Biochemist: The target is a Velvet domain-containing protein from Xylariales: MVTVEVQPPNHAQAGALLYPPLVVSSESNADIDFVQVVLLDPYGRVLEDQLSGTLTTSMKSVDDGQASGSSGSLEYATFPDLAIAYTGAYTLRVNAVRMDYNSPNGAAAVIVSSTTTREINSYVDPVDSQVPCKEVKGYPTSFAFGAAAGY

The starting design is a minibinder of 63 residues: MKFWISLEELEELIENAKNPYIKRDLIDIYNEIARQGFKAKPEFVFEREMEGGKMYIIVRIPQ

Co-folded model of the target and the binder:
Amino acid sequence: MVTVEVQPPNHAQAGALLYPPLVVSSESNADIDFVQVVLLDPYGRVLEDQLSGTLTTSMKSVDDGQASGSSGSLEYATFPDLAIAYTGAYTLRVNAVRMDYNSPNGAAAVIVSSTTTREINSYVDPVDSQVPCKEVKGYPTSFAFGAAAGY
Amino acid sequence: MKFWISLEELEELIENAKNPYIKRDLIDIYNEIARQGFKAKPEFVFEREMEGGKMYIIVRIPQ
Repeated sequence: MVTVEVQPPNHAQAGALLYPPLVVSSESNADIDFVQVVLLDPYGRVLEDQLSGTLTTSMKSVDDGQASGSSGSLEYATFPDLAIAYTGAYTLRVNAVRMDYNSPNGAAAVIVSSTTTREINSYVDPVDSQVPCKEVKGYPTSFAFGAAAGY
Repeated sequence: MKFWISLEELEELIENAKNPYIKRDLIDIYNEIARQGFKAKPEFVFEREMEGGKMYIIVRIPQ
């Protein structure tokens, strides 16, 4: 079963790399050939061409400083460079895929496990500027840009 | 089902593939892109007939 180990950020800037990077895990005996990530809208529809970066990778064994008992039972996939092109609310779906070449009807691509990340809210502004700012004095600043024309 | 793979990721997947059928197919894809030229298209689409529907491997080229 595929599990999200590192969730993507809850807030992001459109076009910017998602940080922290998405990391998923699975048991090493799951026999997974590919791991893919797809972008979903709030209705669960796959949005093509709006997610960039490494979208398909393989599971890799990682030595976690333990005997093989803990790390030998888990493998990991990392998606280090994902970015969402547009503003909006999204989730990522992670599909673990096995290729079955012994199917009676020929080769089959089987989703053996699937999981969905937490929601990602993508904005135009940088993440650190997305907090509400009650000290923004609009009118004197607005005056600098257009008050002479507004007569 | 669609799989978007960068050219760099394709090379890594070939190197790390444990399943010999997958490894051979990925090598065949890489060689076909090389035959056409790595700069011939911004992406290359390869279709595979699978039980339950088609699988597409979409290789994106840098630039």

Where do they meet?

Structural biologist: None of these binders has been made or assayed, so structures and outcomes alike are computed. The binder's first strand lies against target F34, Q36, E48, T56, V97 and I111. Its first helix follows the target loop from T54 to K60, its second helix meets target D33, M99 and Y101, and a later binder loop reaches target A107 to A109.

Biochemist: What does M1I do in the first trial?

Structural biologist: It underperforms the starting design in silico. Binder M1 begins the first strand and rests against target I111. With isoleucine there, the binder cannot be placed reliably, so contacts cannot explain the result. Methionine stays.

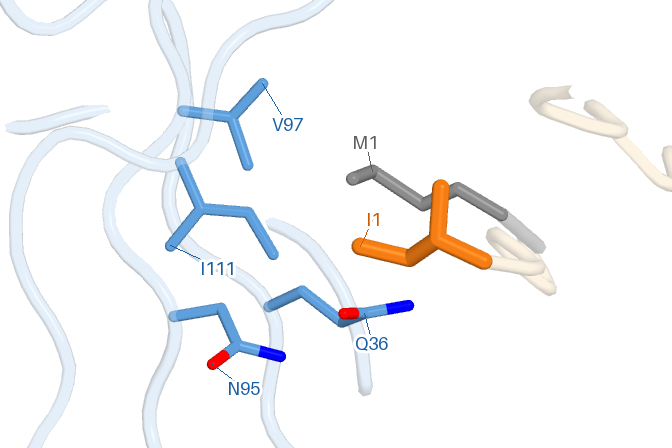
Binder substitution M1I, with the old side chain gray, the new one orange, and target Q36, N95, V97 and I111 blue. Only one of the repeated predictions is pictured each time, with dashes for its possible hydrogen bonds; some don't hold up in repeat predictions, and the text doesn't count them.

Biochemist: What about N19Y, in the loop between the binder's helices?

Structural biologist: Predicted binding is essentially unchanged. The asparagine lies against target Y101, whereas the tyrosine touches target D31 and hydrogen-bonds to it. One interaction may simply compensate for the other, and the substitution is not kept.

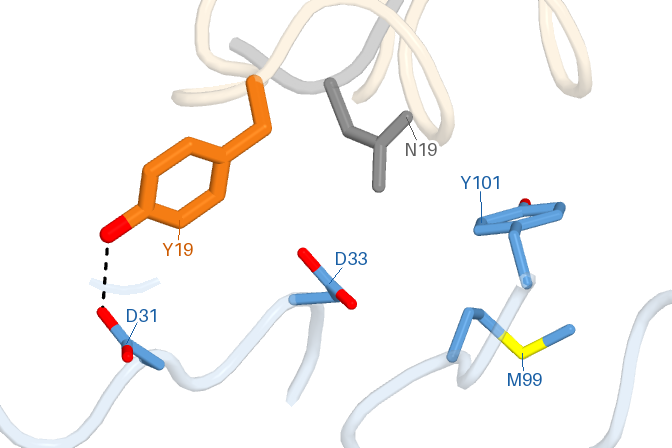
N19Y with target D31, D33, M99 and Y101.

Biochemist: And I22F, in the second helix?

Structural biologist: That is predicted to boost binding greatly. Phenylalanine keeps the isoleucine's contacts with target D33, M99 and Y101 and also reaches F34. Nearby, binder N19 gains a hydrogen bond to target D33, and binder K18 gains one to the backbone of target M59. The larger aromatic ring probably fills this mostly hydrophobic patch better and settles the neighboring loop. This becomes the best design so far.

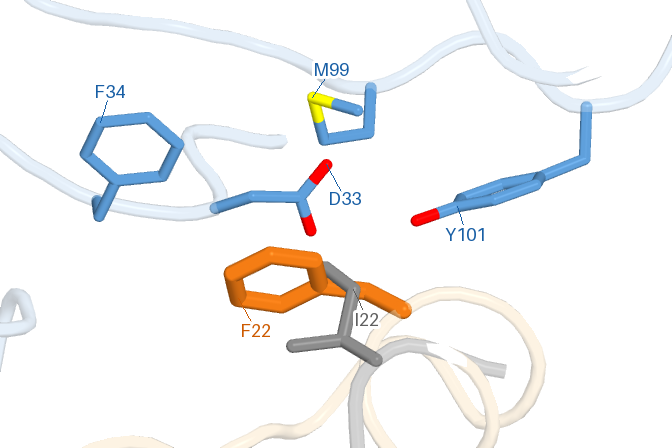
I22F with target D33, F34, M99 and Y101.

Biochemist: With that in place, how does M55L fare in the third strand?

Structural biologist: It is expected to hurt. Methionine touches target M99 and A109, but leucine reaches only M99. Binder R48 also leaves target M99, and binder E49 loses its backbone hydrogen bond to target A107, though some contacts form elsewhere. A long, flexible side chain seems to fit here better than a shorter, branched one, so methionine remains.

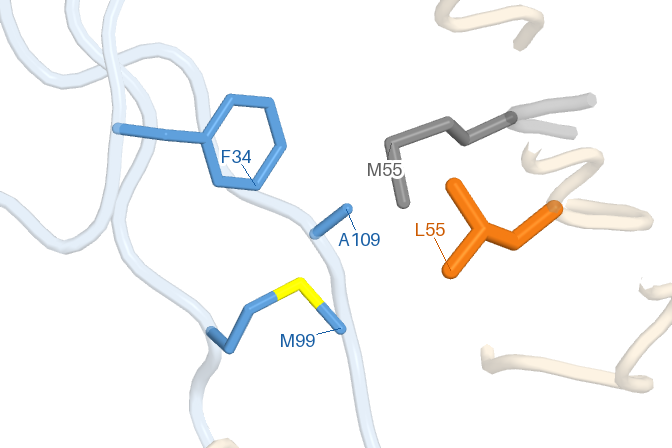
M55L beside target F34, M99 and A109.

Biochemist: What happens with E9D, in the first helix?

Structural biologist: It outperforms the best design so far in silico. Glutamate leans on target T54 and hydrogen-bonds to the backbone of target L55, while the shorter aspartate only grazes target T54 and T56. Elsewhere, binder M55 gains contact with target F34. The thinner local contacts do not explain the improvement, but E9D is carried forward with I22F.

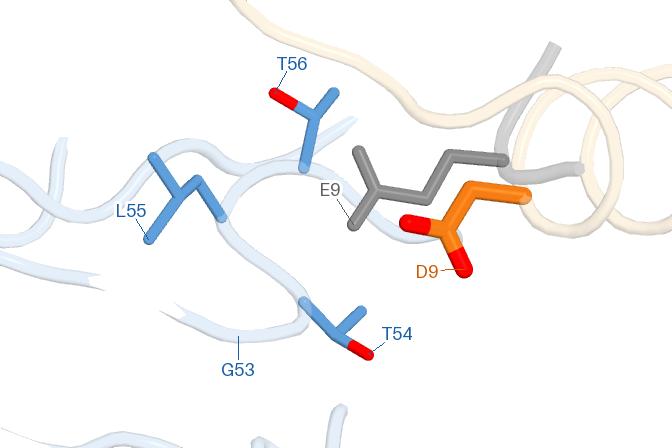
E9D beside target G53, T54, L55 and T56.

Biochemist: How does the trial of R48G, in the binder's second strand, turn out?

Structural biologist: It is predicted to diminish binding sharply. Arginine lies against target M99, whereas glycine merely brushes target A109. The binder shifts, and despite new contacts along its first helix, its M1 loses target I111 and its K2 loses target Q36 and E48. Glycine offers no side chain for packing and may loosen the strand, which could account for such distant effects. Arginine is retained.

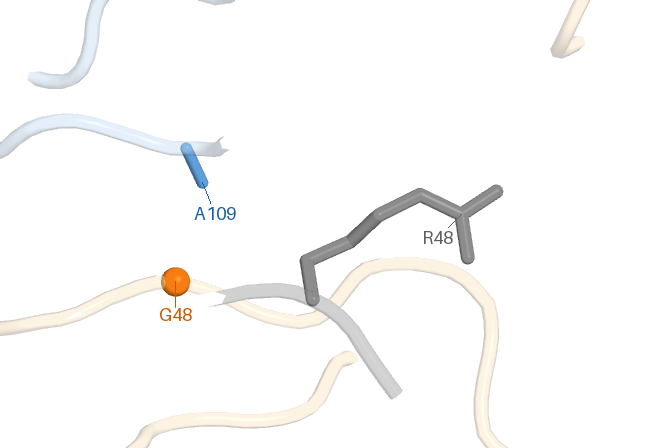
R48G near target A109, with the old binder overlaid on the new pose.

Biochemist: What about Y56E, in the binder's third strand?

Structural biologist: It is expected neither to help nor to hurt. Neither side chain makes lasting contact with the target, which probably explains the tolerance, although binder M55 loses touch with target F34. The best design so far stands.

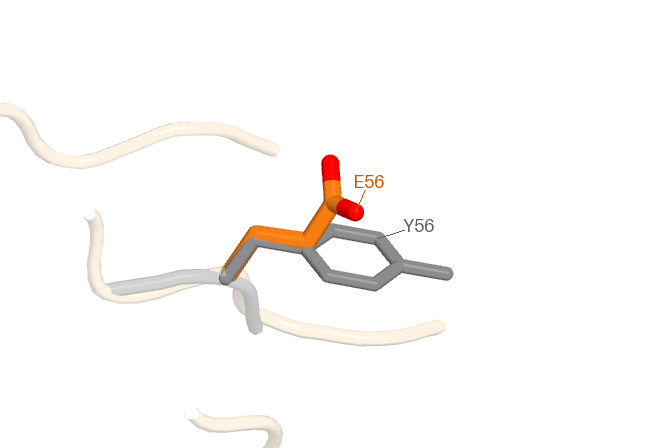
Y56E, with no target residue close enough to be drawn.

Biochemist: And K18L, in the loop between the helices?

Structural biologist: This variant underperforms in silico. Lysine forms a salt bridge with target E75, while the uncharged leucine finds no stable partner. Binder L13 also trades target T57 for F34, and binder E49 loses contacts with target A107 and A108. The missing charge pair is a likely cause, and lysine stays.

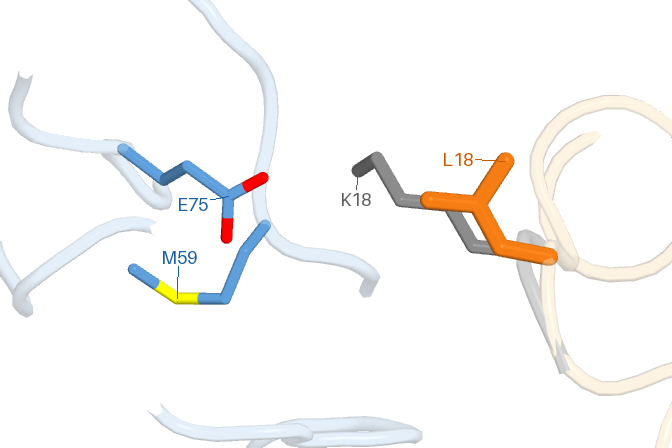
K18L with target M59 and E75.

Biochemist: What does F3H do in the first strand?

Structural biologist: It is expected to hurt badly. Phenylalanine nestles among target F34, Q36 and V97. Histidine keeps Q36, but otherwise touches target L55 and hydrogen-bonds to target T56. The binder moves, breaking the hold of its M1 on target I111 and its K2 on target Q36 and E48. A polar ring seems poorly suited to the hydrophobic surface around target F34, and it is not kept.

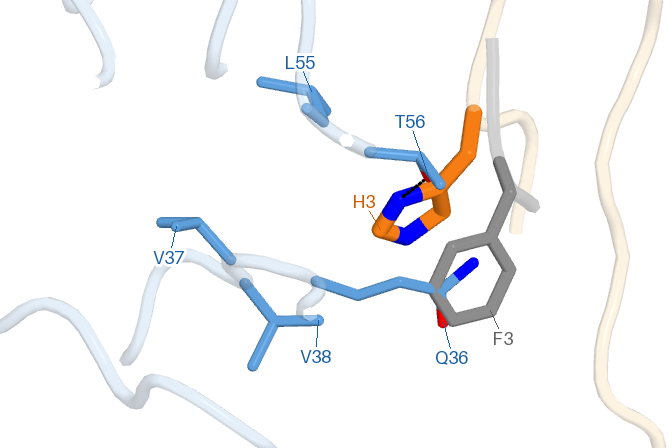
F3H with target Q36, V37, V38, L55 and T56, the old binder overlaid on the new pose.

Biochemist: How about K2H, next door?

Structural biologist: It performs about as well in silico as the best design so far. Lysine makes a backbone hydrogen bond to target Q36 and a salt bridge with target E48. Histidine preserves the backbone bond and meets that glutamate through packing and a hydrogen bond, apparently an adequate replacement. The design keeps lysine.

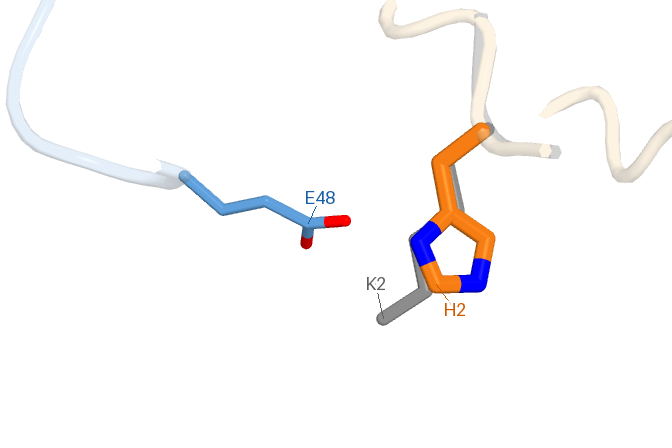
K2H beside target E48.

Biochemist: What comes of D25A, in the second helix?

Structural biologist: The substitution is predicted to diminish binding. Aspartate sits against target Y101 and hydrogen-bonds to it, whereas alanine hardly reaches it. Binder E49 also loses its backbone pairing with target A107 and A109, although binder M50 picks up contacts nearby. The carboxylate probably helps secure this helix against the tyrosine, as a methyl group cannot. Aspartate stays.

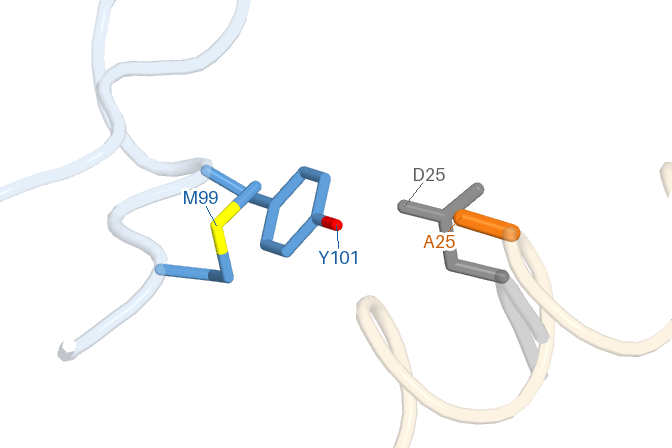
D25A with target M99 and Y101.

Biochemist: Back in the first strand, what about K2N?

Structural biologist: No real change in binding is predicted. Asparagine keeps the backbone hydrogen bond to target Q36 but gives up the salt bridge with target E48, which now hydrogen-bonds to binder W4. Together with K2H, this suggests that the backbone matters more here than the charge. It is not carried forward.

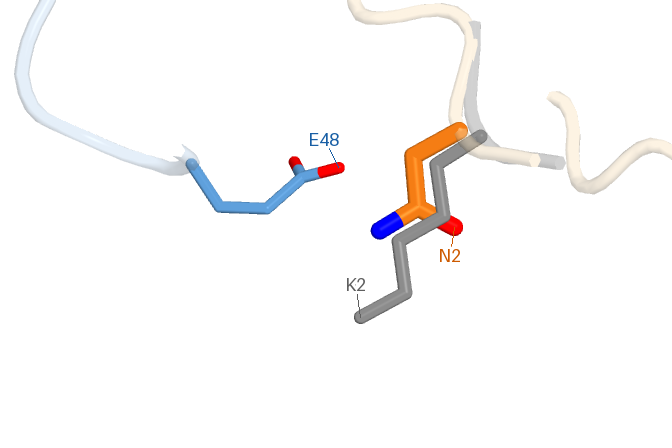
K2N beside target E48.

Biochemist: And the trial of F3V?

Structural biologist: Valine is expected to help. Where phenylalanine touches target F34, Q36 and V97, valine sits against target F34 and T56. It is hydrophobic, and its branched shape favors strands, so it may fit this spot more comfortably. Set beside the histidine result, that suggests nonpolar contact with target F34 counts for more than having a ring. F3V joins E9D and I22F in the best design so far.

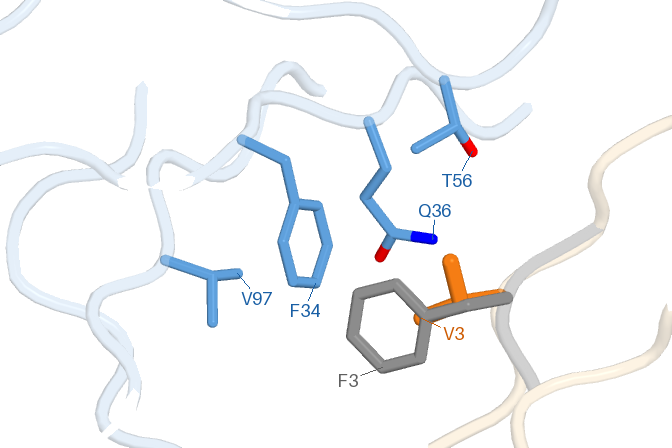
F3V with target F34, Q36, T56 and V97.

Biochemist: On that background, what does N19E do in the loop?

Structural biologist: It underperforms in silico by a wide margin. By now the asparagine touches target D33 and hydrogen-bonds to it. Glutamate makes a backbone hydrogen bond there and lies against target M99 and Y101, while binder K18 loses its bond to the backbone of target M59. Repulsion from target D33 is a plausible cause. That would fit the tolerance of uncharged tyrosine, although that trial uses an earlier design. Asparagine remains.

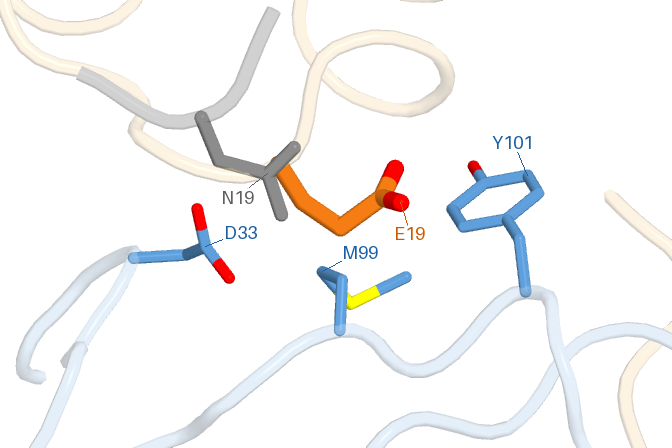
N19E with target D33, M99 and Y101.

Biochemist: What about K18R, just beside it?

Structural biologist: It comes out about level in silico. Arginine retains the salt bridge with target E75, though not the lysine's hydrogen bond to the backbone of target M59. Given the leucine result, positive charge appears to be the important feature. The best design so far is unchanged.

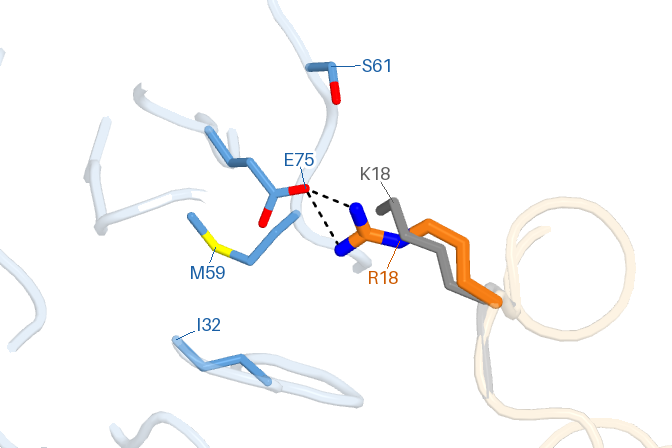
K18R with target I32, M59, S61 and E75.

Biochemist: How does R48E fare in the binder's second strand?

Structural biologist: Reversing the charge is expected to hurt. The arginine's contact with target M99 disappears, and glutamate finds no lasting replacement. Binder E49 loses contacts with target A107 and A108, and binder K18 loses its bond to target M59. New contacts from binder W4 and N19 apparently do not compensate, so arginine stays.

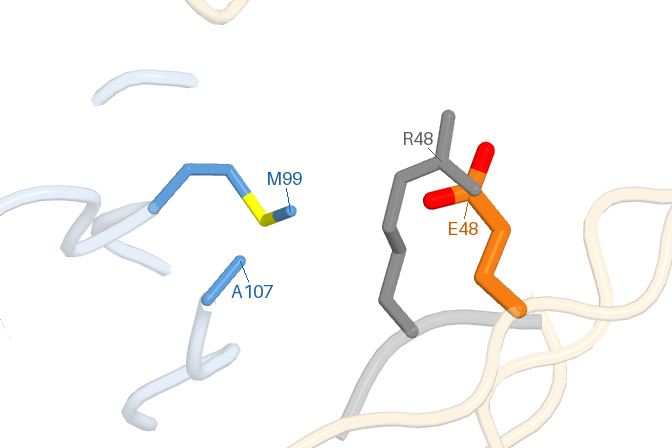
R48E near target M99 and A107.

Biochemist: And R48D?

Structural biologist: Aspartate is predicted to diminish binding severely, and it is not kept. It too loses target M99 and finds no other partner, and the bonds from binder E49 to target A107 and from binder K18 to target M59 again disappear. Arginine's long chain may both cover the methionine and support the strand pairing. Aspartate and glycine are shorter than glutamate and generally poorer in strands, which could be why they fare worse.

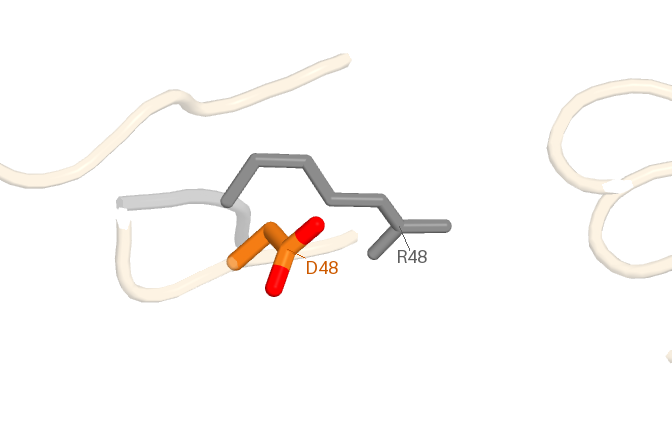
R48D with the old binder overlaid on the new pose and no target residue close enough to be drawn.

Biochemist: Which design is best overall?

Structural biologist: The one carrying F3V, E9D and I22F. It far outperforms the starting design in silico, and its interface is predicted with confidence.

Its sequence is: MKVWISLEDLEELIENAKNPYFKRDLIDIYNEIARQGFKAKPEFVFEREMEGGKMYIIVRIPQ

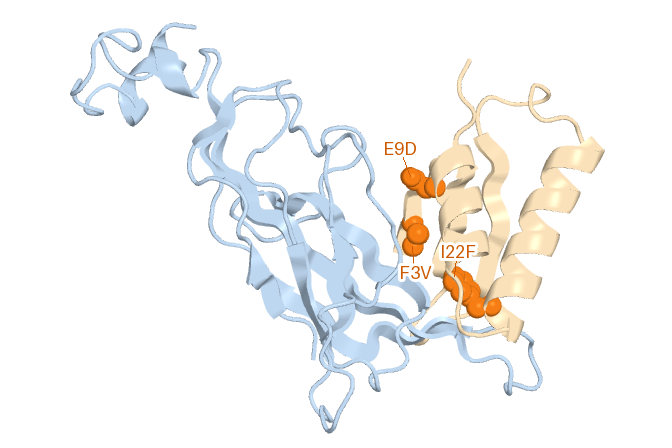
The whole final complex, with the target pale blue, the binder pale orange, and the side chains from F3V, E9D and I22F as orange spheres.

Biochemist: So what does this target want from a binder?

Structural biologist: The predictions favor well-fitted hydrophobic side chains around target F34, M99 and Y101. On the binder, that means phenylalanine at 22, which gives the largest gain, a compact valine at 3 and a flexible methionine at 55. Arginine at binder position 48 also covers target M99, beside the backbone pairing of binder E49 with target A107 and A109.

Around that core, they favor a positive charge at binder position 18 facing target E75, an uncharged residue such as asparagine at 19 beside target D33, and aspartate at 25 to hydrogen-bond with target Y101. Aspartate is preferred to glutamate at binder position 9, and methionine to isoleucine at 1, for reasons the contacts leave unclear. Binder positions 2 and 56 tolerate the substitutions tried.

The changes to avoid most, by these predictions, are histidine at binder position 3, glutamate at 19, and glycine or aspartate at 48. Leucine at 18 or 55, alanine at 25 and glutamate at 48 are also expected to weaken binding.